Biochemist: The target is a KaiB domain-containing protein from an Acidobacteriota bacterium: MLLRRILRLVHPRPAVGKTRIELVLYVSAASSHTATARRNCEALLARFDQRRVRFEVCDISRHPDRAESDGICFTPVLMKKRPLPRAYVIGDLSNTAALMDLLVSCGVDPLR

The starting binder is a nanobody, numbered sequentially along its chain: EVQLVESGGGLVQAGGSLRLSCVASGIDLADHNMAWYRQPPGNERDWVATIFPLAPAYADSVKGRFTVSRDNAKNTLYLQMNSLEPEDTATYYCWDNDREIWGQGTLVTVSS

Backbone model:
């Protein structure tokens, strides 16, 4: 809609309906588990509607202030930042059940 | 300033193939989470495929027929569409999940 494009310069107008789930995977370049965690997250999240799920990878060696403010004590860890309350899935996500349960609890299912 | 431009659409017979391109300007697509959607005439936009840096996923209706890929040197996302069916008739859009922007679309018409 034309009006929505104009309003993007000030504030994006939220869509009617469900909000985006915001996920951050915190990793460290030094960790032996980083590639595995990232691959496992991407494989699962790619099956979800990208308009409903925002996914970001944050390297704590490059962004230590973000890790501190978000309460990150180890890597790899996936944090659901939105919707509140925050939730964390620790480890390399080789078992995807926790992340799947988290997404379903937020009202999203894998796309067919 | 920042835009995605799809191309490669057209009229094709059932069973045929097309390759769609989505070229970005004003941004670097490397490591972005990207997706293809399509909007059949008179219908809502439907998910087609997602490509994360390490993993793709596909809607059941296109799995095995469509392949998503990217060429970071050309700042371009691709959708290879094989074995096209009349039900694939739609305007195809690329989506950059990191920037939350759409391309303008390219029309694909599949005749039987």
């Amino acid at each position: 809609m034309l009006l929505r494009r104009i309003l993007r310069l000030v504030h994006p107008r939220p869509a009617v309906g469900k909000t985006r789930i915001e996920l951050v995977l915190y990793v460290s370049a030094a960790s032996s588990h980083t590639a595995t965690a990232r691959r496992n997250c991407e494989a699962l999240l790619a099956r979800f509607d990208q308009r409903r799920v925002r996914f970001e990878v944050c390297d704590i060696s490059r962004h230590p202030d973000r890790a501190e403010s978000d309460g990150i004590c180890f890597t790899p860890v996936l944090m659901k930042k939105r919707p509140l309350p925050r939730a964390y899935v620790i480890g390399d996500l080789s078992n995807t059940a926790a992340l799947m349960d988290l997404l379903v609890s937020c009202g999203v299912d894998p796309l067919r | 300033e920042v835009q995605l431009v799809e191309s490669g659409g057209g009229l094709v017979q059932a069973g045929g193939s097309l390759r769609l391109s989505c070229v970005a300007s004003g941004i670097d697509l490397a490591d972005h989470n990207m997706a293809w959607y399509r909007q059949p005439p008179g219908n809502e936009r439907d998910w087609v495929a997602t490509i994360f840096p390490l993993a793709p996923a596909y809607a059941d209706s296109v799995k095995g027929r469509f392949t998503v890929s990217r060429d970071n040197a050309k700042n371009t996302l691709y959708l290879q569409m094989n074995s096209l069916e009349p039900e694939d008739t739609a305007t195809y859009y690329c989506w950059d999940n990191d920037r939350e922007i759409w391309g303008q679309g390219t029309l694909v018409t599949v005749s039987s």

Structural biologist: None of these binders has been made or assayed, so every structure and binding outcome is a computed prediction.

Biochemist: If we make E100R in the binder, do we lose affinity?

Structural biologist: Yes, predicted affinity falls. E100, in CDR3, forms a salt bridge with target R20. Arginine still rests against R20 but puts two positive charges together, which probably explains the loss. Nearby, binder N97 and D98 lose hydrogen bonds, although N97 gains one to the backbone of target Q50.

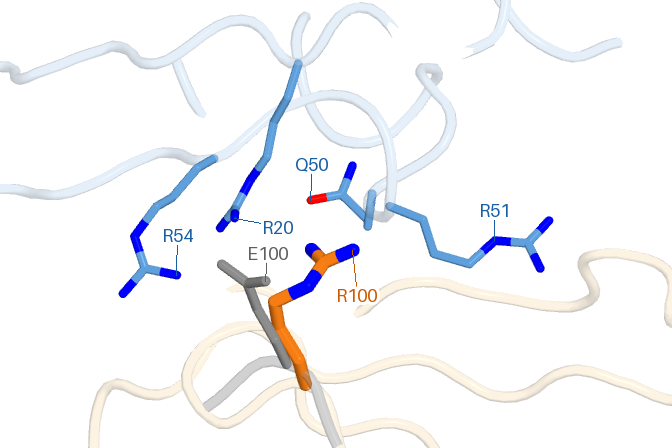
E100R is shown with the old side chain gray, the new one orange, and target R20, Q50, R51 and R54 blue. Dashes in these pictures mark polar contacts in a single prediction; the text counts only contacts that most of the models share.

Biochemist: Would swapping the incumbent, still our starting design, for the L54H and A55Q variant improve our hit?

Structural biologist: No, a predicted setback. In CDR2, L54 lies against target helix residues R38, R39 and E42, with a backbone hydrogen bond to E42. Histidine only grazes R38 and E42, while Q55 keeps alanine's contacts with target E42 and A43. Binder T50 also loses its hydrogen bond. Poorer packing at 54 is a plausible cause, but the substitutions aren't separated.

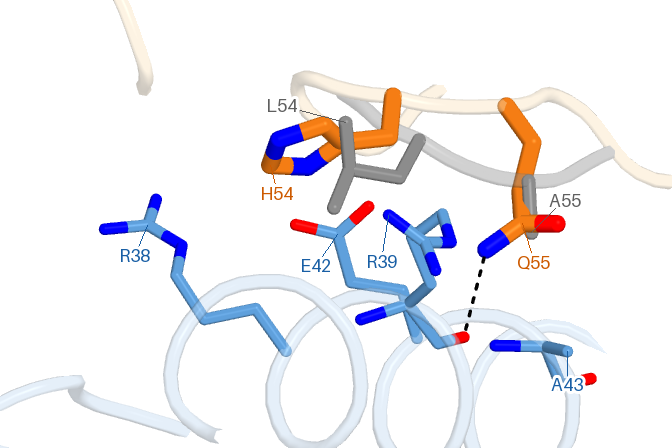
L54H and A55Q are shown with target R38, R39, E42 and A43.

Biochemist: True or false: with N97W, the binder no longer binds as well as the incumbent.

Structural biologist: True, it is predicted to bind far less well. N97 in CDR3 hydrogen-bonds to target R20, Q50 and the backbone of V53. With tryptophan, the binder can't be placed reliably. I infer that the ring is too bulky for this polar site.

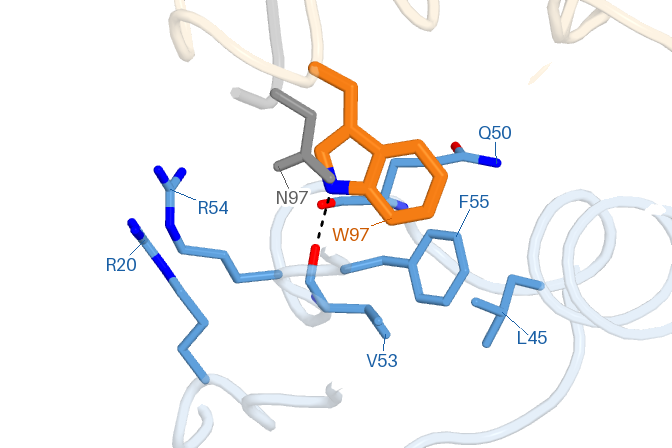
N97W is shown with target R20, Q50, V53 and R54.

Biochemist: If we make T50L and L54T, do we lose affinity?

Structural biologist: Yes, predicted affinity drops sharply, and no dependable binding mode emerges. T50 in CDR2 touches target A46 and Q50 and hydrogen-bonds to the A46 backbone. Leucine's side chain can't make that bond, and threonine at 54 offers the helix less surface. Either could contribute.

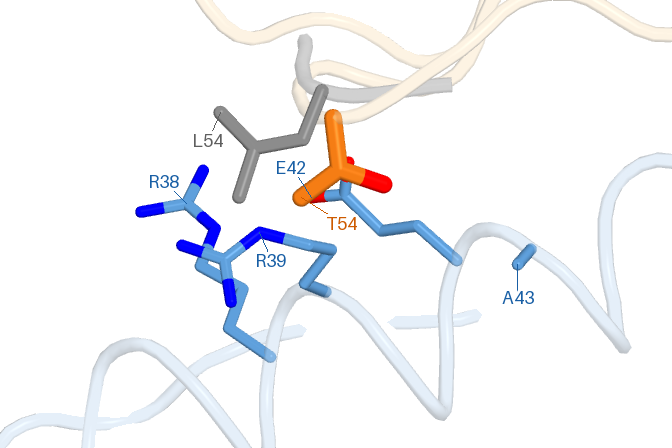
L54T, overlaid on the earlier design's pose, is shown with target R38, R39, E42 and A43.

Biochemist: Would the variant with F52M and Y58E improve on the incumbent?

Structural biologist: Yes, a predicted improvement, and it becomes the incumbent. Both sites are in CDR2. Methionine keeps phenylalanine's contacts with target E42, L45, A46 and F55, giving up Q50. Y58 has no stable partner, whereas E58 hydrogen-bonds through its backbone to target R47. Binder N97 also gains a bond to the target Q50 backbone. Flexible packing or added negative charge near arginines may help, but neither substitution can take sole credit.

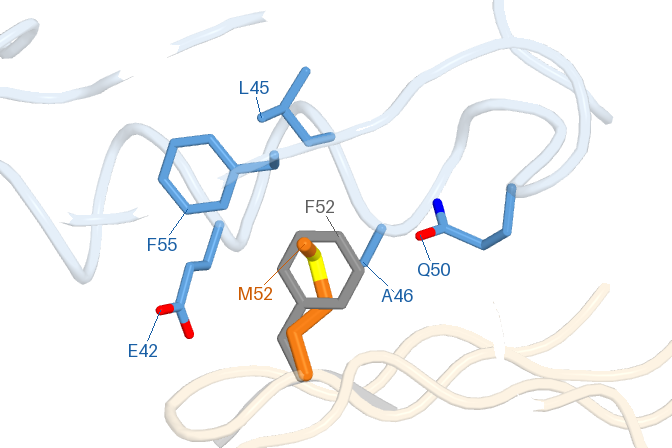
F52M is shown with target E42, L45, A46, Q50 and F55.

Biochemist: True or false: adding T50V weakens binding relative to the new incumbent.

Structural biologist: True, predicted binding is much weaker, with no trustworthy arrangement of the complex. Valine is nearly threonine's shape, with a methyl replacing the hydroxyl. That suggests the hydroxyl's bond to the target A46 backbone matters, and filling the space isn't enough.

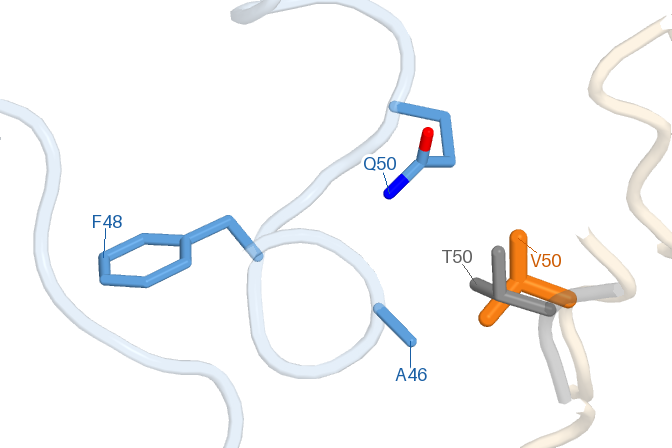
T50V is shown with target A46, F48 and Q50.

Biochemist: If we make P53K, does affinity suffer?

Structural biologist: Yes, the computed loss is large. P53 in CDR2 only brushes target R38 and E42. Lysine packs against R38 and gains a backbone hydrogen bond to E42, while binder N97 loses its bond to the target Q50 backbone. Repulsion between the lysine and R38 probably outweighs the added contact.

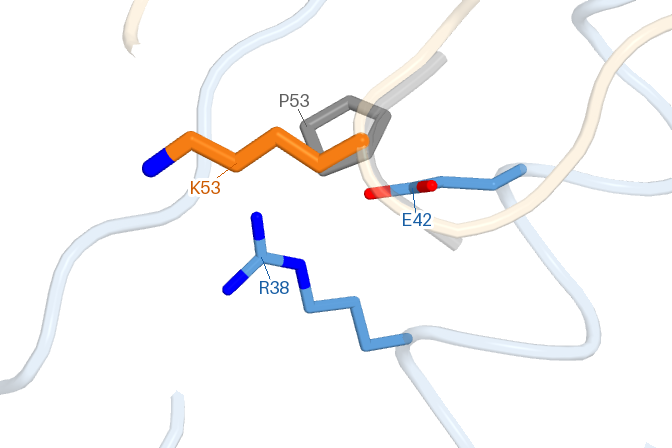
P53K is shown with target R38 and E42.

Biochemist: Would trading the incumbent for the A57L and E58D variant improve our hit?

Structural biologist: No, a major predicted setback. A57 in CDR2 sits against target A46, and the E58 backbone bonds to target R47. The variant's placement is too uncertain to read new contacts. Leucine may crowd the helix, though the shorter acid could also matter.

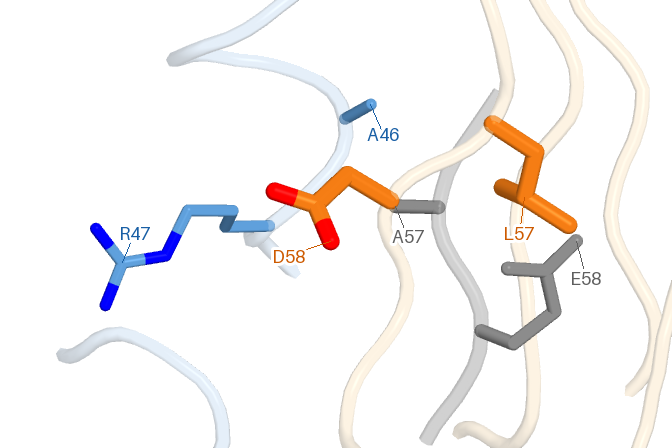
A57L and E58D are shown with target A46 and R47.

Biochemist: True or false: with A35H and E100W, the binder falls short of the incumbent.

Structural biologist: True, it is expected to bind far less well, and it finds no convincing position on the target. Binder A35, in CDR1, touches target Q50, where histidine may not fit. Tryptophan also removes the charge behind E100's salt bridges, which in the incumbent reach target R20 and R54.

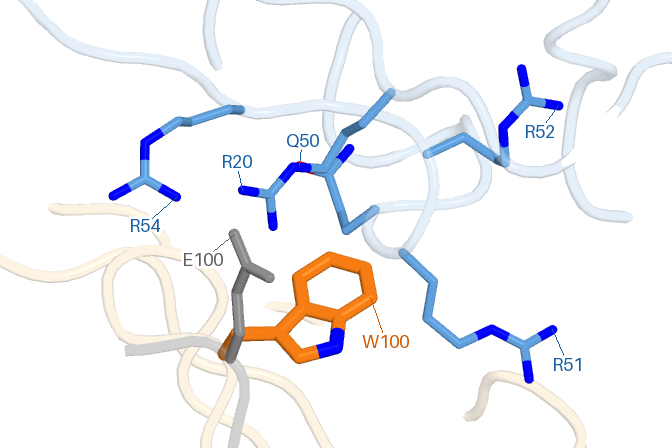
E100W is shown with target R20, Q50, R51 and R54.

Biochemist: Do we lose affinity with A59L?

Structural biologist: Yes, modelled affinity falls steeply. A59 in CDR2 makes only glancing contact with target R112, and the leucine variant has no reliable bound structure. So slight a contact doesn't explain the loss, though extra bulk might disturb neighbouring binder residues.

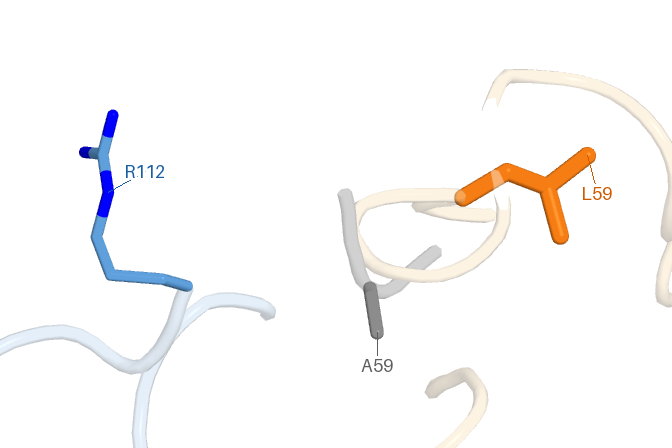
A59L, overlaid on the earlier design's pose, is shown with target R112.

Biochemist: Would switching to the A30S and P56A variant improve our hit?

Structural biologist: Yes, a predicted improvement, and both substitutions carry forward. Position 30 in CDR1 has no lasting target contact either way, and 56 in CDR2 just skims target A46 before and after. Binder A55 even loses its contact with target A43. The contacts don't account for this gain.

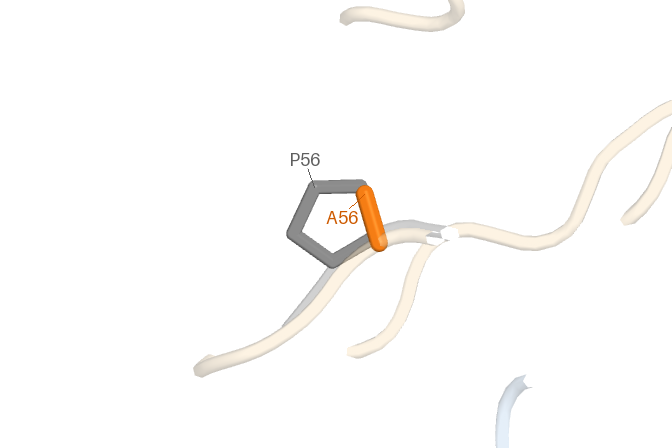
P56A is shown, with no target residue close enough to be drawn.

Biochemist: True or false: with L54F and A57L, the binder no longer matches this incumbent.

Structural biologist: True, predicted binding is far weaker. F54 keeps leucine's contacts, and L57 reaches target R47 as well as A46. However, binder Y37 and T50 lose their hydrogen bonds to the target backbone at Q50 and A46. The larger side chains may shift the binder out of position. Both variants containing A57L fare badly, but neither isolates it.

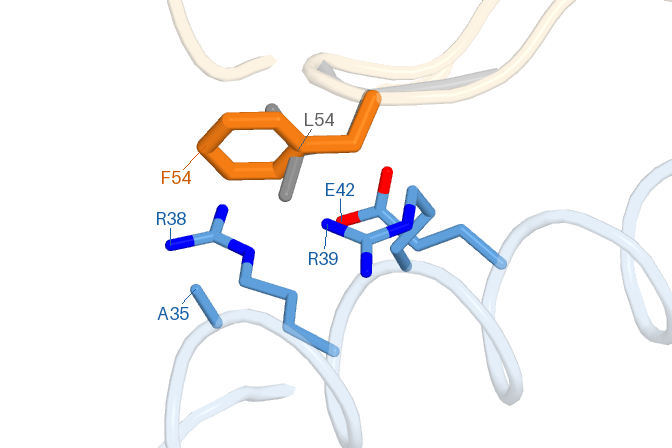
L54F is shown with target A35, R38, R39 and E42.

Biochemist: If we make M52V, do we lose affinity?

Structural biologist: Yes, a large predicted loss. Methionine reaches target E42, L45, A46 and F55, while valine touches only E42. Neighbouring contacts rearrange, and binder Y37 and T50 again lose their bonds to the target backbone. Short, branched valine apparently can't span the hydrophobic patch that methionine and phenylalanine cover.

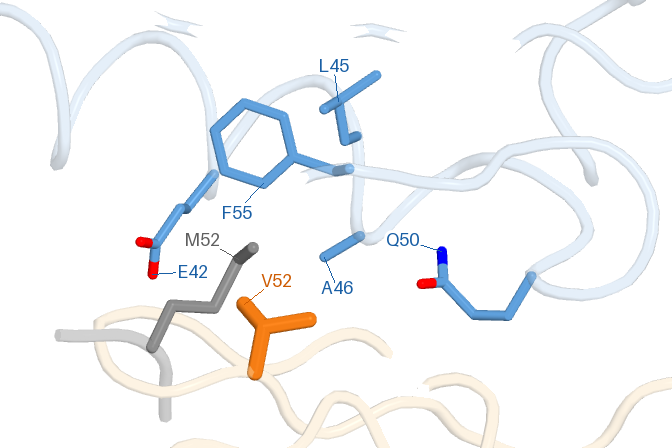
M52V is shown with target E42, L45, A46, Q50 and F55.

Biochemist: Would the M52K and A57E variant be a step up from the incumbent?

Structural biologist: No, a severe predicted setback. K52 retains target E42, L45 and A46 and hydrogen-bonds to Q50, but loses F55. E57 keeps target A46 and adds a salt bridge with R47. These mostly attractive contacts don't readily explain the result. Partly burying lysine's charge may be costly, or 57 may need to stay small.

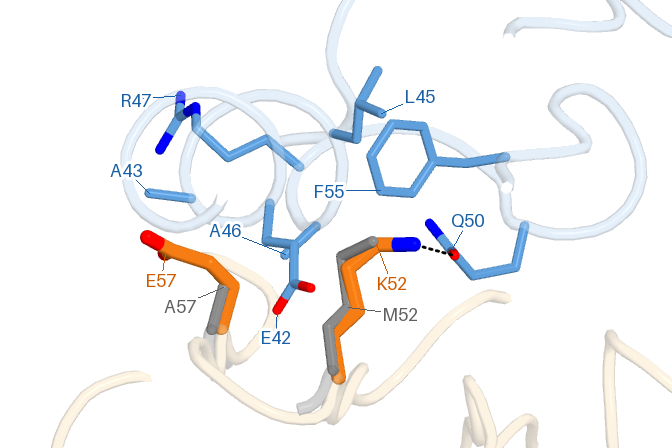
M52K and A57E are shown with target E42, L45, A46, R47, Q50 and F55.

Biochemist: True or false: N33T with P53N binds less well than the incumbent.

Structural biologist: True, according to the prediction. N33 in CDR1 hydrogen-bonds to the backbone of target F55, on a strand, whereas threonine instead touches target Q50. N53 gains packing against target R38 and a backbone bond to E42. Losing the strand bond may outweigh those gains, though the pairing leaves that open.

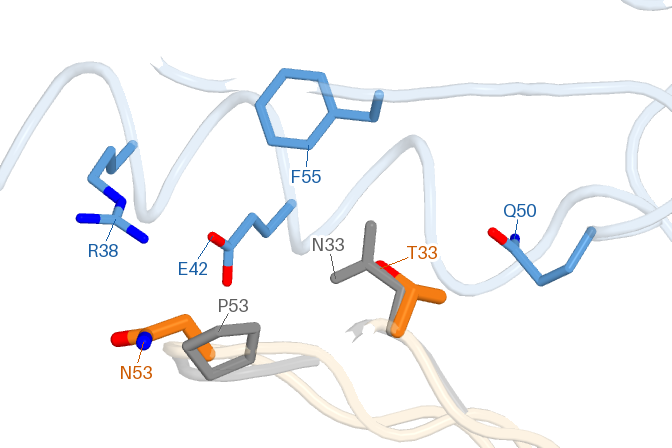
N33T and P53N are shown with target R38, E42, Q50 and F55.

Biochemist: If we make A35G and A55D in the binder, do we lose affinity?

Structural biologist: Yes, computed affinity falls. Glycine gives up alanine's contact with target Q50. D55 adds a backbone bond to target E42 and contact with A43, but sets an acid beside an acid. Either the missing methyl or that charge could be responsible.

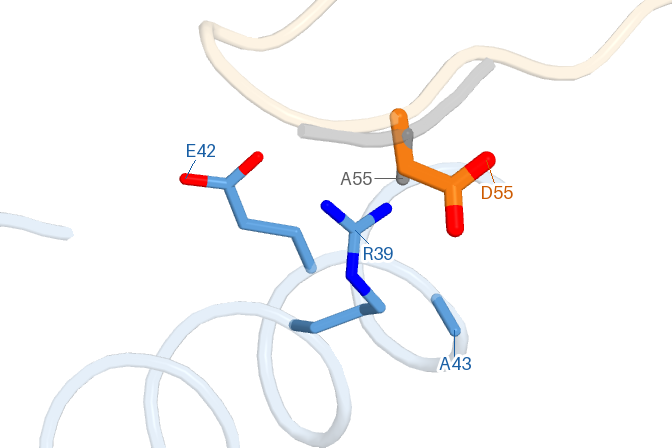
A55D is shown with target R39, E42 and A43.

Biochemist: Would swapping the incumbent for the N97S variant improve our hit?

Structural biologist: Yes, a predicted improvement, making it the incumbent. Serine keeps hydrogen bonds to target R20 and Q50, drops the one to V53, and adds one from its own backbone to R20. Binder W95 now packs against target Q50 and bonds to its backbone. The smaller polar residue probably lets CDR3 settle closer, which fits tryptophan's poor showing at 97.

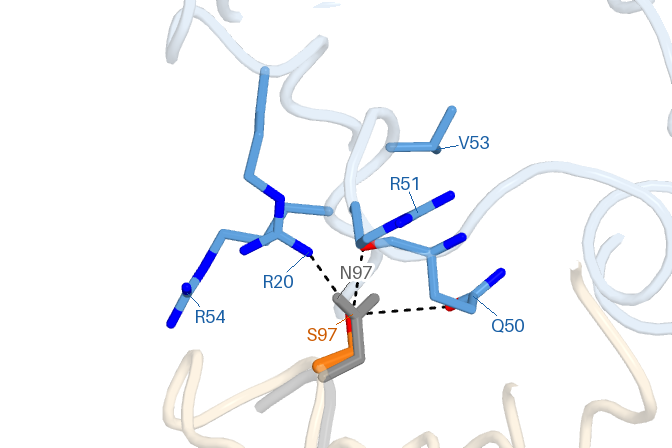
N97S is shown with target R20, Q50, R51, V53 and R54.

Biochemist: True or false: with P53Y and A55Y, the binder no longer binds as well as the incumbent.

Structural biologist: False; it is predicted to bind about as well, and the incumbent stays. Y53 leans on target R38, Y55 on E42 and A43, and both make backbone bonds to E42. Binder L54 loses its packing against E42, perhaps offsetting those gains. This part of the loop seems to have room for large, neutral rings.

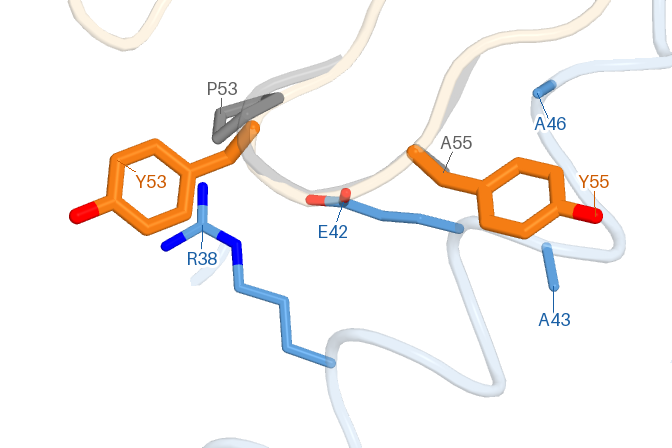
P53Y and A55Y are shown with target R38, E42, A43 and A46.

Biochemist: Which design comes out best overall?

Structural biologist: The one carrying A30S, F52M, P56A, Y58E and N97S, which has a confidently modelled interface and is predicted to bind far better than the start: EVQLVESGGGLVQAGGSLRLSCVASGIDLSDHNMAWYRQPPGNERDWVATIMPLAAAEADSVKGRFTVSRDNAKNTLYLQMNSLEPEDTATYYCWDSDREIWGQGTLVTVSS

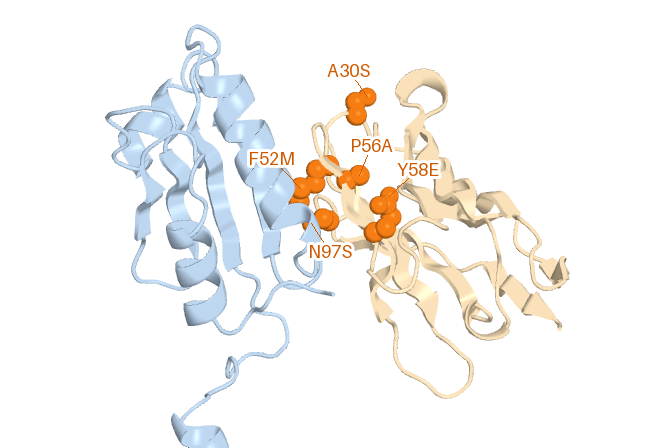
The final complex is shown with the target pale blue, the binder pale orange, and side chains that differ from the start as orange spheres.

Biochemist: So what does this target want from a binder?

Structural biologist: Along the target helix, the predictions favor a long, nonpolar side chain at binder position 52, with methionine covering target L45 and A46. They favor threonine at 50, apparently for its hydroxyl, and support keeping leucine at 54 and alanine at 59. Alanine at 57 and glutamate at 58 belong to the best design too, although the evidence at 54, 57 and 58 comes only from paired substitutions.

Around target R20, Q50 and R54, they favor a small polar serine at binder 97 and an acid at 100. Paired variants also support keeping binder N33 and A35. Binder Y37, W47, D60, W95, D98 and W102 supply further contacts, but no variant probes them.

The predictions argue against positive charge at binder 53 or 100, which face target arginines, against bulk at 59 or 97, and against valine at 50 or 52. Above all, they favor preserving hydrogen bonds to the target backbone, since extra contacts often fail to compensate when those are lost.